Fitting a nanobody to a polar face of a sporulation protein

The target was the Stage 0 sporulation protein A homolog from Eubacteriales, possibly a single domain of it. The site posed a problem of mixed chemistry: on its helices and strands, lysines, glutamines and an aspartate lay among methionine, isoleucine and leucine. A binder had to cover greasy side chains without leaving their polar neighbours short of partners. All structures and all gains or losses in binding described here were computed predictions, unchecked by experiment.

Target sequence: MKRKLLIVDDEQGIVDMMRSYFSEAYDVLTAYNGKEAIQKAQMQPDLILMDINMPGMDGLSVCRNIRNHVTCPILFCERLLKIGQWSNNK

Starting nanobody, numbered sequentially along the chain: QVQLVESGGGLVQAGGSLRLSCAASGFTSDDYTTAWYRQAPGKEREWVAAITSEGDETRYADSVKGRFTISRDNAKNTVYLQMNSLKPEDTAVYYCNVTIFYDNDPYDEYWGQGTQVTVSA

Structure prediction before any mutation:
């Protein structure tokens, strides 16, 4: 069975790119805001990729809300956005 | 106030079926997830299945995938767990869980009192 991956980001293009990249290896769930992320976290993902900078409820606030339900690693995805920007700035 | 009432548990022979219900009331949020958990004697509580309030996402523990089906009836505000091809290792108390996010943080979590499922060989 594929491991479950929850991807959280408010930008649809980023979510679509990451879903496409990970779907071969993972059963992917997606969320586009903090409320949706909390709801989908109850599906017991095995890994969460979480954008910090979201309008309204940010990724750190989401993490505080789900810690009692979710024991999997939560990786903050700020670096994926900055990899593209860093590349251009070099 | 939020209430969760589980029903549908009982004694069944291996290979049989049961349908559990979790009737929920007392909240107005449209953004929540209902989950089933179970706990066998001497074991830790384990997650079994979950469904979003819209019904658009369902997920299952590997141990029950293909045998159990979670569904919801929004008109009755009730979530069901159809359990087919039951095995003795499915014997447990089954609990309904709802996590509701309110705008003013933090979220609230609610549990039913549980319904016993016993599967005899």
């Amino acid at each position: 069975m594929k491991r479950k991956l929850l991807i959280v980001d408010d930008e649809q293009g980023i979510v679509d790119m990451m879903r496409s990249y990970f779907s071969e290896a993972y059963d992917v769930l997606t969320a586009y805001n903090g409320k949706e992320a909390i709801q989908k976290a109850q599906m017991q993902p095995d890994l969460i990729l979480m954008d910090i900078n979201m309008p309204g409820m940010d990724g750190l606030s989401v993490c505080r809300n789900i810690r009692n339900h979710v024991t999997c690693p939560i990786l903050f995805c700020e670096r994926l956005l900055k990899i593209g920007q860093w590349s251009n700035n070099k | 106030q939020v209430q969760l009432v589980e029903s549908g548990g009982g004694l069944v022979q291996a290979g049989g079926s049961l349908r559990l219900s979790c009737a929920a009331s007392g909240f107005t949020s449209d953004d929540y997830t209902t989950a089933w958990y179970r706990q066998a004697p001497g074991k830790e509580r384990e997650w079994v299945a979950a469904i979003t309030s819209e019904g658009d996402e369902t997920r299952y523990a590997d141990s029950v995938k293909g045998r159990f089906t979670i569904s919801r009836d929004n008109a009755k505000n009730t979530v069901y767990l159809q359990m087919n091809s039951l095995k003795p290792e499915d014997t447990a108390v089954y609990y309904c869980n709802v996590t509701i996010f309110y705008d003013n943080d933090p979220y609230d979590e609610y549990w039913g009192q549980g319904t016993q499922v016993t599967v005899s060989a």

In the starting model, CDR1 met target Gln39 and Gln42, while CDR2 covered target Lys40 and Met43 and reached the strand residues Lys4, Asp27 and Leu29. CDR3 lay against target Lys35, Ile38, Gln42, Met57 and His69. Every substitution below was made in the binder, on the running best at the time.

The first variant, Thr52Leu/Phe101Leu/Tyr107Phe, ranked lower than the starting design and was dropped. In CDR2, Thr52 had rested on target Gln39, Lys40 and Met43. In CDR3, Phe101 had covered target Lys35, Ile38 and Met57, and Tyr107 had leaned on His69. The variant could not be placed reliably, so no new contacts were available to explain the decline.

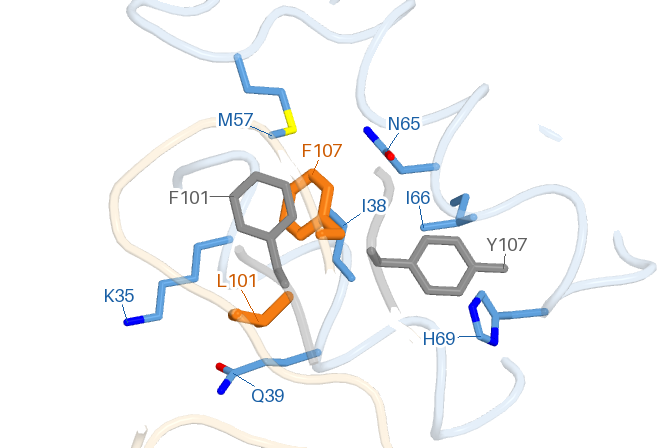
Phe101Leu and Tyr107Phe near target Lys35, Ile38, Met57 and His69, with old side chains in gray, new ones in orange and target residues in blue. In every panel, a dashed line is a polar contact in that particular model; the text goes by what most predictions agree on, which may be fewer bonds.

Thr52Ile/Gly55Asn/Thr99Leu ranked far higher and became the running best. Ile52 kept the threonine's partners, target Gln39, Lys40 and Met43, and Leu99 in CDR3 still lay against target Gln42. Position 55 in CDR2 had no lasting contact before or after. Larger nonpolar groups may have covered the methionine and the hydrocarbon stems of the polar residues better. CDR1 also shifted its bonding: binder Tyr32 and Thr33 lost their hydrogen bonds to Gln39, Thr33 bonded to Gln42, and Asp31 gained a salt bridge to target Lys35 and a hydrogen bond to Gln39. No substitution could be credited alone.

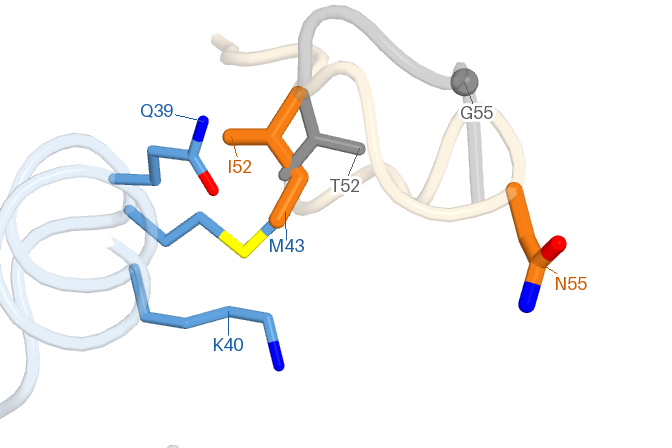
Thr52Ile and Gly55Asn beside target Gln39, Lys40 and Met43.

Glu54Tyr/Asn97Ile/Tyr107Val ranked far lower and gave no dependable pose. It removed a like charge, CDR2 Glu54, from near target Glu36, but also stripped polar groups from CDR3. Asn97 had hydrogen-bonded to target Gln42, and Tyr107, by now against target Ile38 and Asn65, had bonded to the Asn65 backbone. Isoleucine and valine side chains cannot make such bonds, which may have outweighed any electrostatic relief.

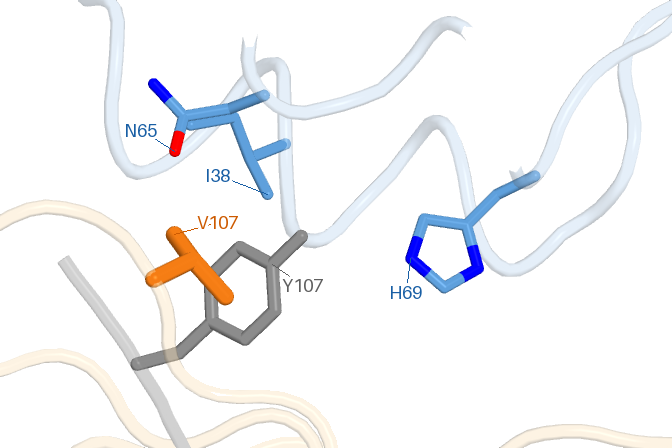
Tyr107Val with target Ile38, Asn65 and His69.

With Arg59Leu/Phe101Ile/Pro106Phe, the design fell far below the running best, and its position on the target was uncertain. Arg59 in CDR2 had formed a salt bridge with target Asp27 while lying against Lys4, Leu29 and Met43. Phe101 had covered target Lys35, Ile38 and Gln39, and Pro106 in CDR3 had touched Met57. Losing the charge pair was a plausible cause, though the other changes confounded it.

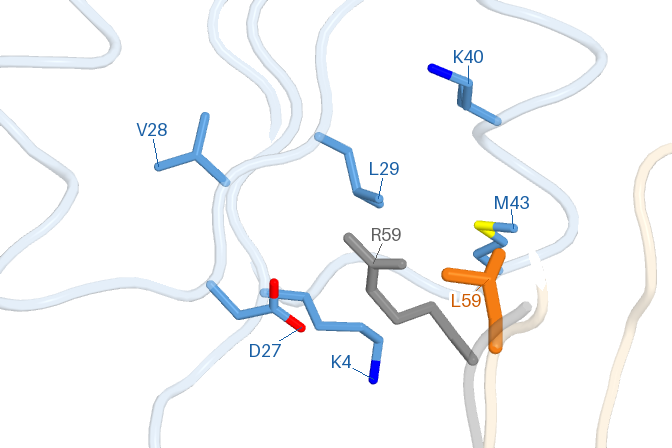
Arg59Leu near target Lys4, Asp27, Leu29 and Met43, with the variant laid onto the earlier design's pose.

Asp31Asn/Thr33Ser/Leu99Thr also ranked far lower, again without a trustworthy pose. The substitutions neutralized the partner of target Lys35, took a methyl group from a residue touching Gln39, and returned a small polar side chain to the position facing Gln42. Modest as each looks, together they may have loosened the hold on this helix.

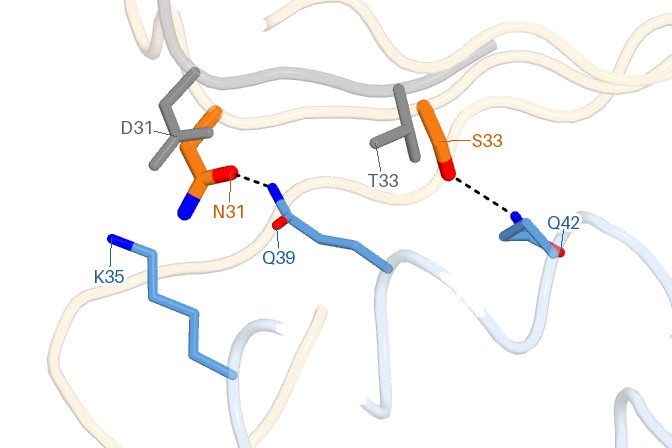
Asp31Asn and Thr33Ser facing target Lys35, Gln39 and Gln42.

Glu54Ser/Thr58Trp/Pro106Ser ranked higher and was carried forward. Neither serine contacted the target consistently, so the proline's contact with target Met57 disappeared, and Trp58 in CDR2 only grazed Met43, as threonine had. Binder Glu57 gained packing against target Lys40, Asp105 settled against Lys35, and Thr33 traded its Gln39 contact and Gln42 hydrogen bond for packing on Gln42. Relief of repulsion between binder Glu54 and target Glu36 was a reasonable explanation, but was never tested separately.

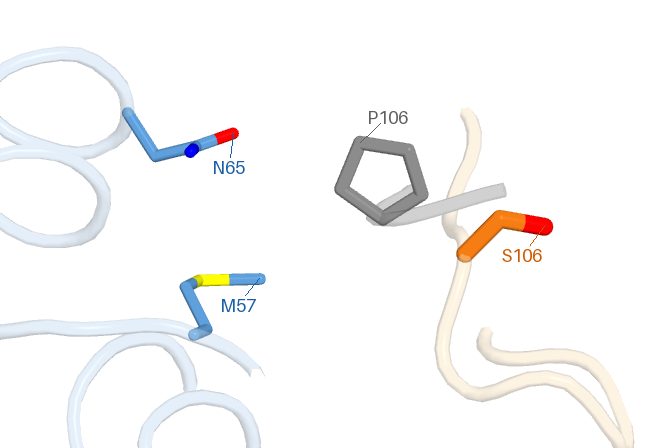
Pro106Ser near target Met57 and Asn65.

Arg59Val, made alone, ranked far lower. Arginine had stretched across target Lys4, Leu29 and Met43 and paired with Asp27, whereas the valine variant had no convincing pose. This isolated the importance of position 59 and suggested that the patch needed reach, positive charge or both.

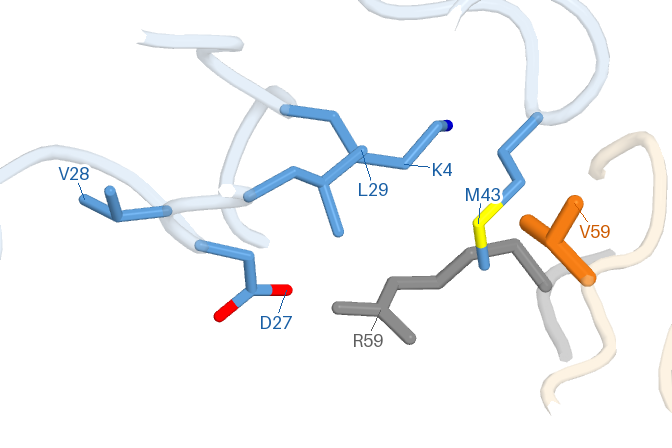
Arg59Val opposite target Lys4, Asp27, Leu29 and Met43.

Leu99Ser ranked lower than the running best. Serine hydrogen-bonded to target Gln42 where leucine had packed against it, but binder Asn97 lost its own bond to that glutamine. Binder Glu57 also left target Met43 and Asp105 left Lys35, while Phe101 gained contact with Gln42 and Tyr107 with His69. The new bond apparently only replaced an old one, at the price of nonpolar cover. A polar target residue does not always call for a polar partner.

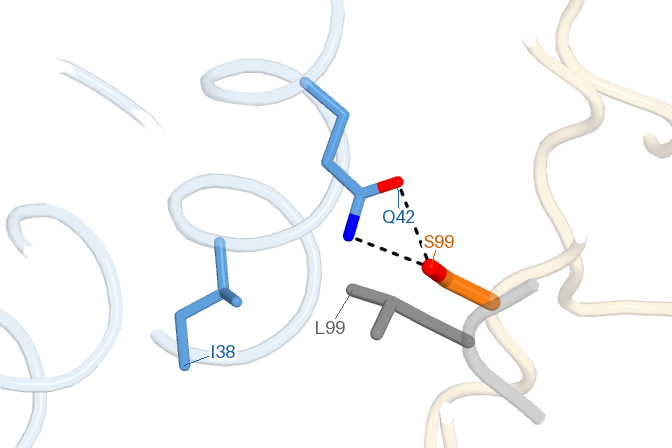
Leu99Ser beside target Ile38 and Gln42.

Ala35Leu/Asn55Leu/Asp105Leu ranked far lower. Each leucine found a partner: Leu35 in CDR1 pressed on target Gln42, which alanine had only brushed, the previously free position 55 reached target Glu36, and position 105 in CDR3 moved from target Lys35 to Gly34. Meanwhile binder Thr33 lost target Gln42, Glu57 lost Met43 and Arg59 lost Lys4. The added bulk may have displaced established contacts, and leucine offers a carboxylate such as Glu36 no compensation for lost water.

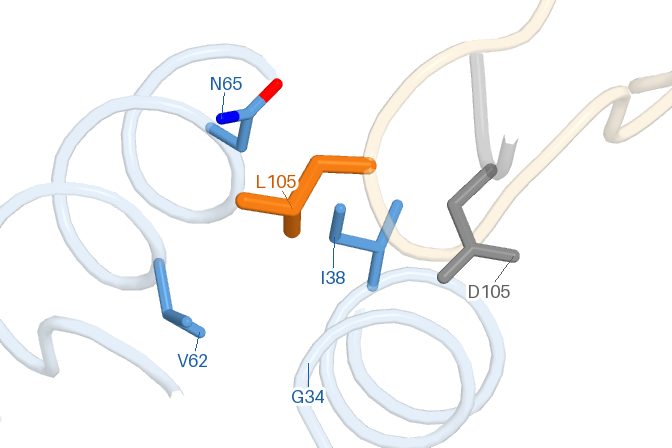
Asp105Leu near target Gly34, Ile38, Val62 and Asn65, with the old binder laid onto the new pose.

The next variant, Ala50Leu/Glu57Trp/Leu99Ser, ranked far lower as well. In CDR2, position 50 switched from target Met43 to Gln42, and Trp57 still covered Lys40 and Met43 but lacked the glutamate's salt bridge to Lys40. Ser99 scarcely reached Gln42. Binder Thr33 and Tyr37 made new hydrogen bonds, while those from Asp31 to target Gln39 and from framework Trp47 to the Gln42 backbone vanished. Leu99Ser had been unfavorable alone, and the lost charge pair probably added to the cost.

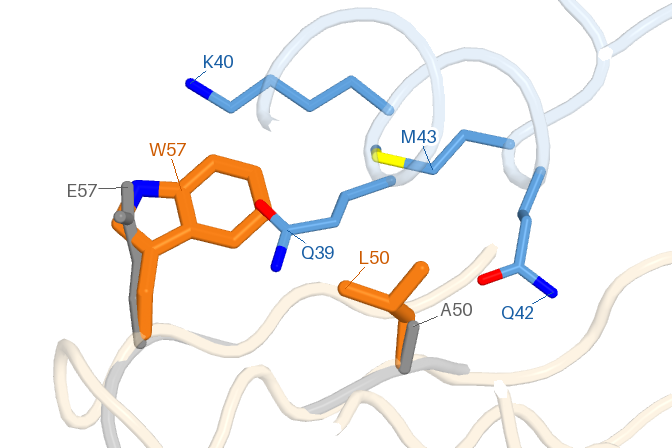
Glu57Trp and Ala50Leu against target Gln39, Lys40, Gln42 and Met43, with the old binder laid onto the new pose.

Thr34Val ranked higher and became the running best. This CDR1 position had no persistent target contact with either residue, but neighbouring Thr33 regained its packing on target Gln39. Swapping a hydroxyl for a methyl of similar size may have steadied the loop, although the contacts alone did not establish that.

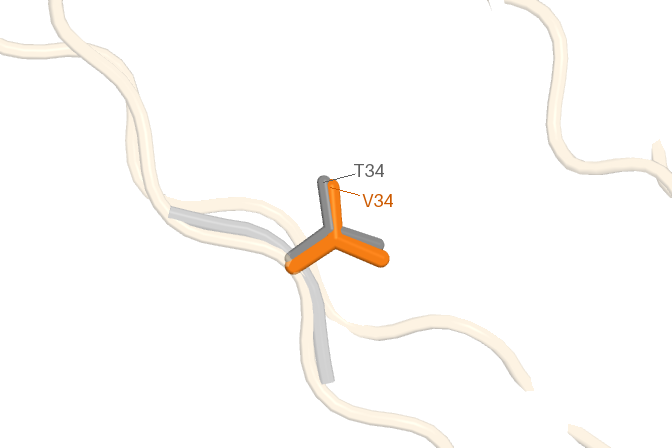
Thr34Val, with no target residue close enough to be drawn.

Thr33Ser/Ala50Pro/Asp105Thr ranked far lower. Ser33 hydrogen-bonded to target Gln42 in place of threonine's packing on Gln39 and Gln42. Pro50 remained at the fringe of target Met43, and position 105 moved from target Lys35 to Met57. Binder Glu57 lost Met43, and Tyr107 lost its hydrogen bond to target Asn65. Reduced packing may have mattered, as may strain from proline, which restricts the backbone.

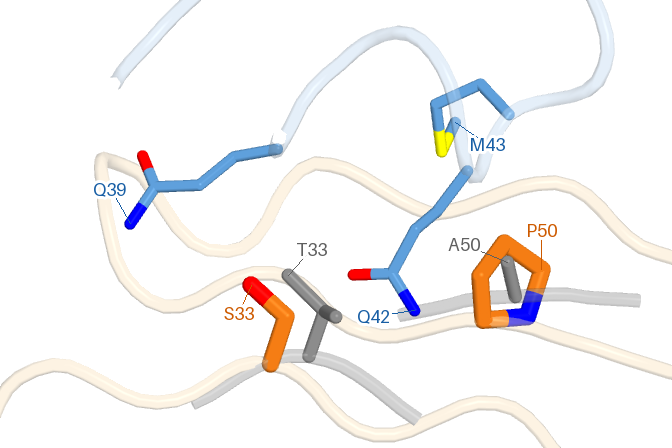
Thr33Ser and Ala50Pro near target Gln39, Gln42 and Met43.

Asn55His ranked about level with the running best and was not kept. Asparagine had hardly reached target Lys40, whereas histidine lay against both Lys40 and Glu36. Extra contact with these charged residues brought no evident gain in predicted binding.

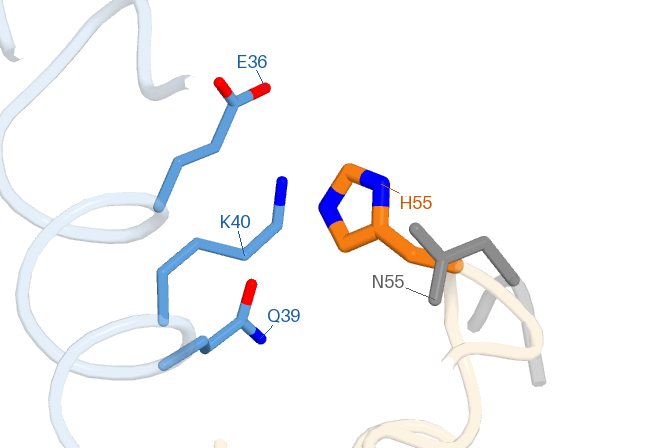
Asn55His beside target Glu36, Gln39 and Lys40.

Asp31Asn/Arg59Leu/Asp105Gly ranked far lower, and no reliable pose emerged. It removed the charges that had paired with target Lys35 and Asp27, along with the Asp105 side chain that had rested on Lys35. The result fitted a need for complementary charge, without showing which loss mattered most.

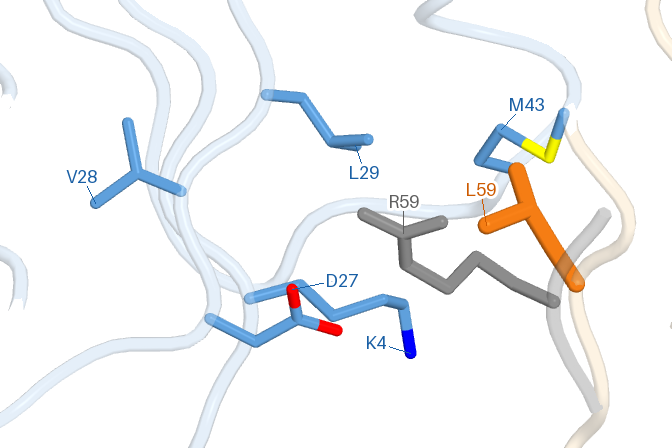
Arg59Leu near target Lys4, Asp27, Leu29 and Met43, with the variant laid onto the earlier design's pose.

Leu99Met/Phe101Tyr/Asp105Tyr, all in CDR3, fell far lower in rank. Met99 reached target His69 as well as Gln42, and Tyr101 kept Ile38 and Gln39 but lost Lys35. Tyr105 spread from target Lys35 over Gly34, Ile38, Asp58 and Val62, and its backbone bonded to Asn65. Binder Asp103 gained a salt bridge to Lys35. However, binder Thr33 came away from target Gln39, and Glu57 from Lys40 and Met43. The enlarged CDR3 seemed to gain its footing at the other loops' expense.

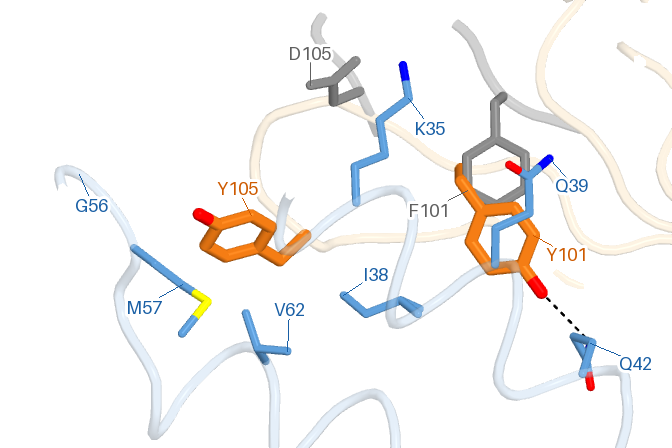
Asp105Tyr and Phe101Tyr near target Lys35, Ile38, Gln39 and Val62, with the old binder laid onto the new pose.

Thr33Ala/Arg59Leu/Phe101Asp ranked far lower. Ala33 still touched target Gln39 and Gln42, with a backbone hydrogen bond to the latter. Leu59 lay against target Lys4, Leu29 and Met43 but could not pair with Asp27, and Asp101 kept only Lys35, abandoning Ile38 and Gln39. Binder Tyr107 also lost its bond to target Asn65. Packing at position 59 apparently could not make up for the lost salt bridge and aromatic cover together.

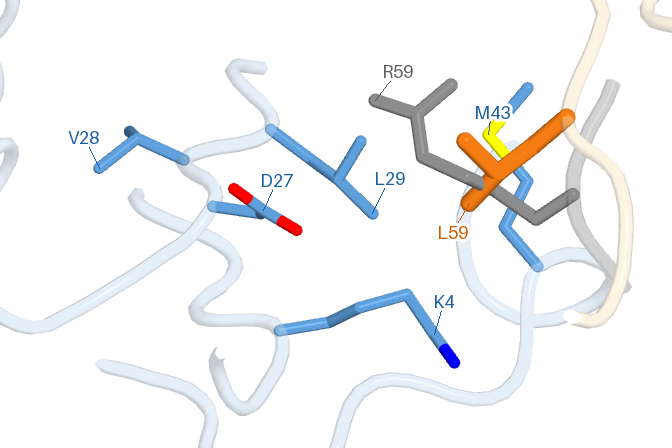
Arg59Leu opposite target Lys4, Asp27, Leu29 and Met43.

The best design overall was the one completed by Thr34Val, carrying Thr34Val/Thr52Ile/Glu54Ser/Gly55Asn/Thr58Trp/Thr99Leu/Pro106Ser. It ranked far higher than the start, and its interface was predicted with moderate confidence.

Final sequence: QVQLVESGGGLVQAGGSLRLSCAASGFTSDDYTVAWYRQAPGKEREWVAAIISSNDEWRYADSVKGRFTISRDNAKNTVYLQMNSLKPEDTAVYYCNVLIFYDNDSYDEYWGQGTQVTVSA

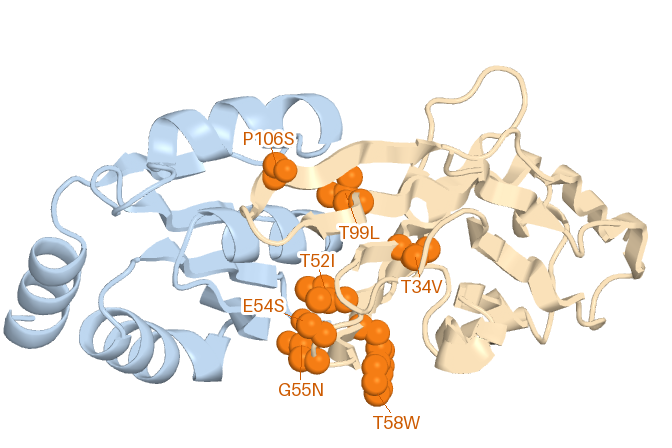
The whole final complex, with the target in pale blue, the binder in pale orange and side chains that differ from the start as orange spheres.

For this target, the predictions favored nonpolar cover of the helix, bordered by matched charges. Binder Ile52 covered target Gln39, Lys40 and Met43, Leu99 covered Gln42, and Phe101 covered Lys35, Ile38 and Gln39. Thr33, with valine beside it, packed on both glutamines, and Trp47 lay on target Met43 and Gln44. Around them, binder Arg59 paired with target Asp27, Asp31 with Lys35 and Glu57 with Lys40, while Asp105 rested on Lys35. Hydrogen bonds ran from binder Asn97 to target Gln42, Tyr107 to Asn65 and Glu109 to His69.

Single substitutions gave the firmest support to arginine at 59, leucine over serine at 99 and valine over threonine at 34; the other preferences rested on combined changes or modelled contacts. On that evidence, the predictions favored keeping the salt bridges, avoiding an acid at binder position 54 near target Glu36, and avoiding added bulk at binder positions 35, 50 and 105, where new contacts came with the loss of established ones.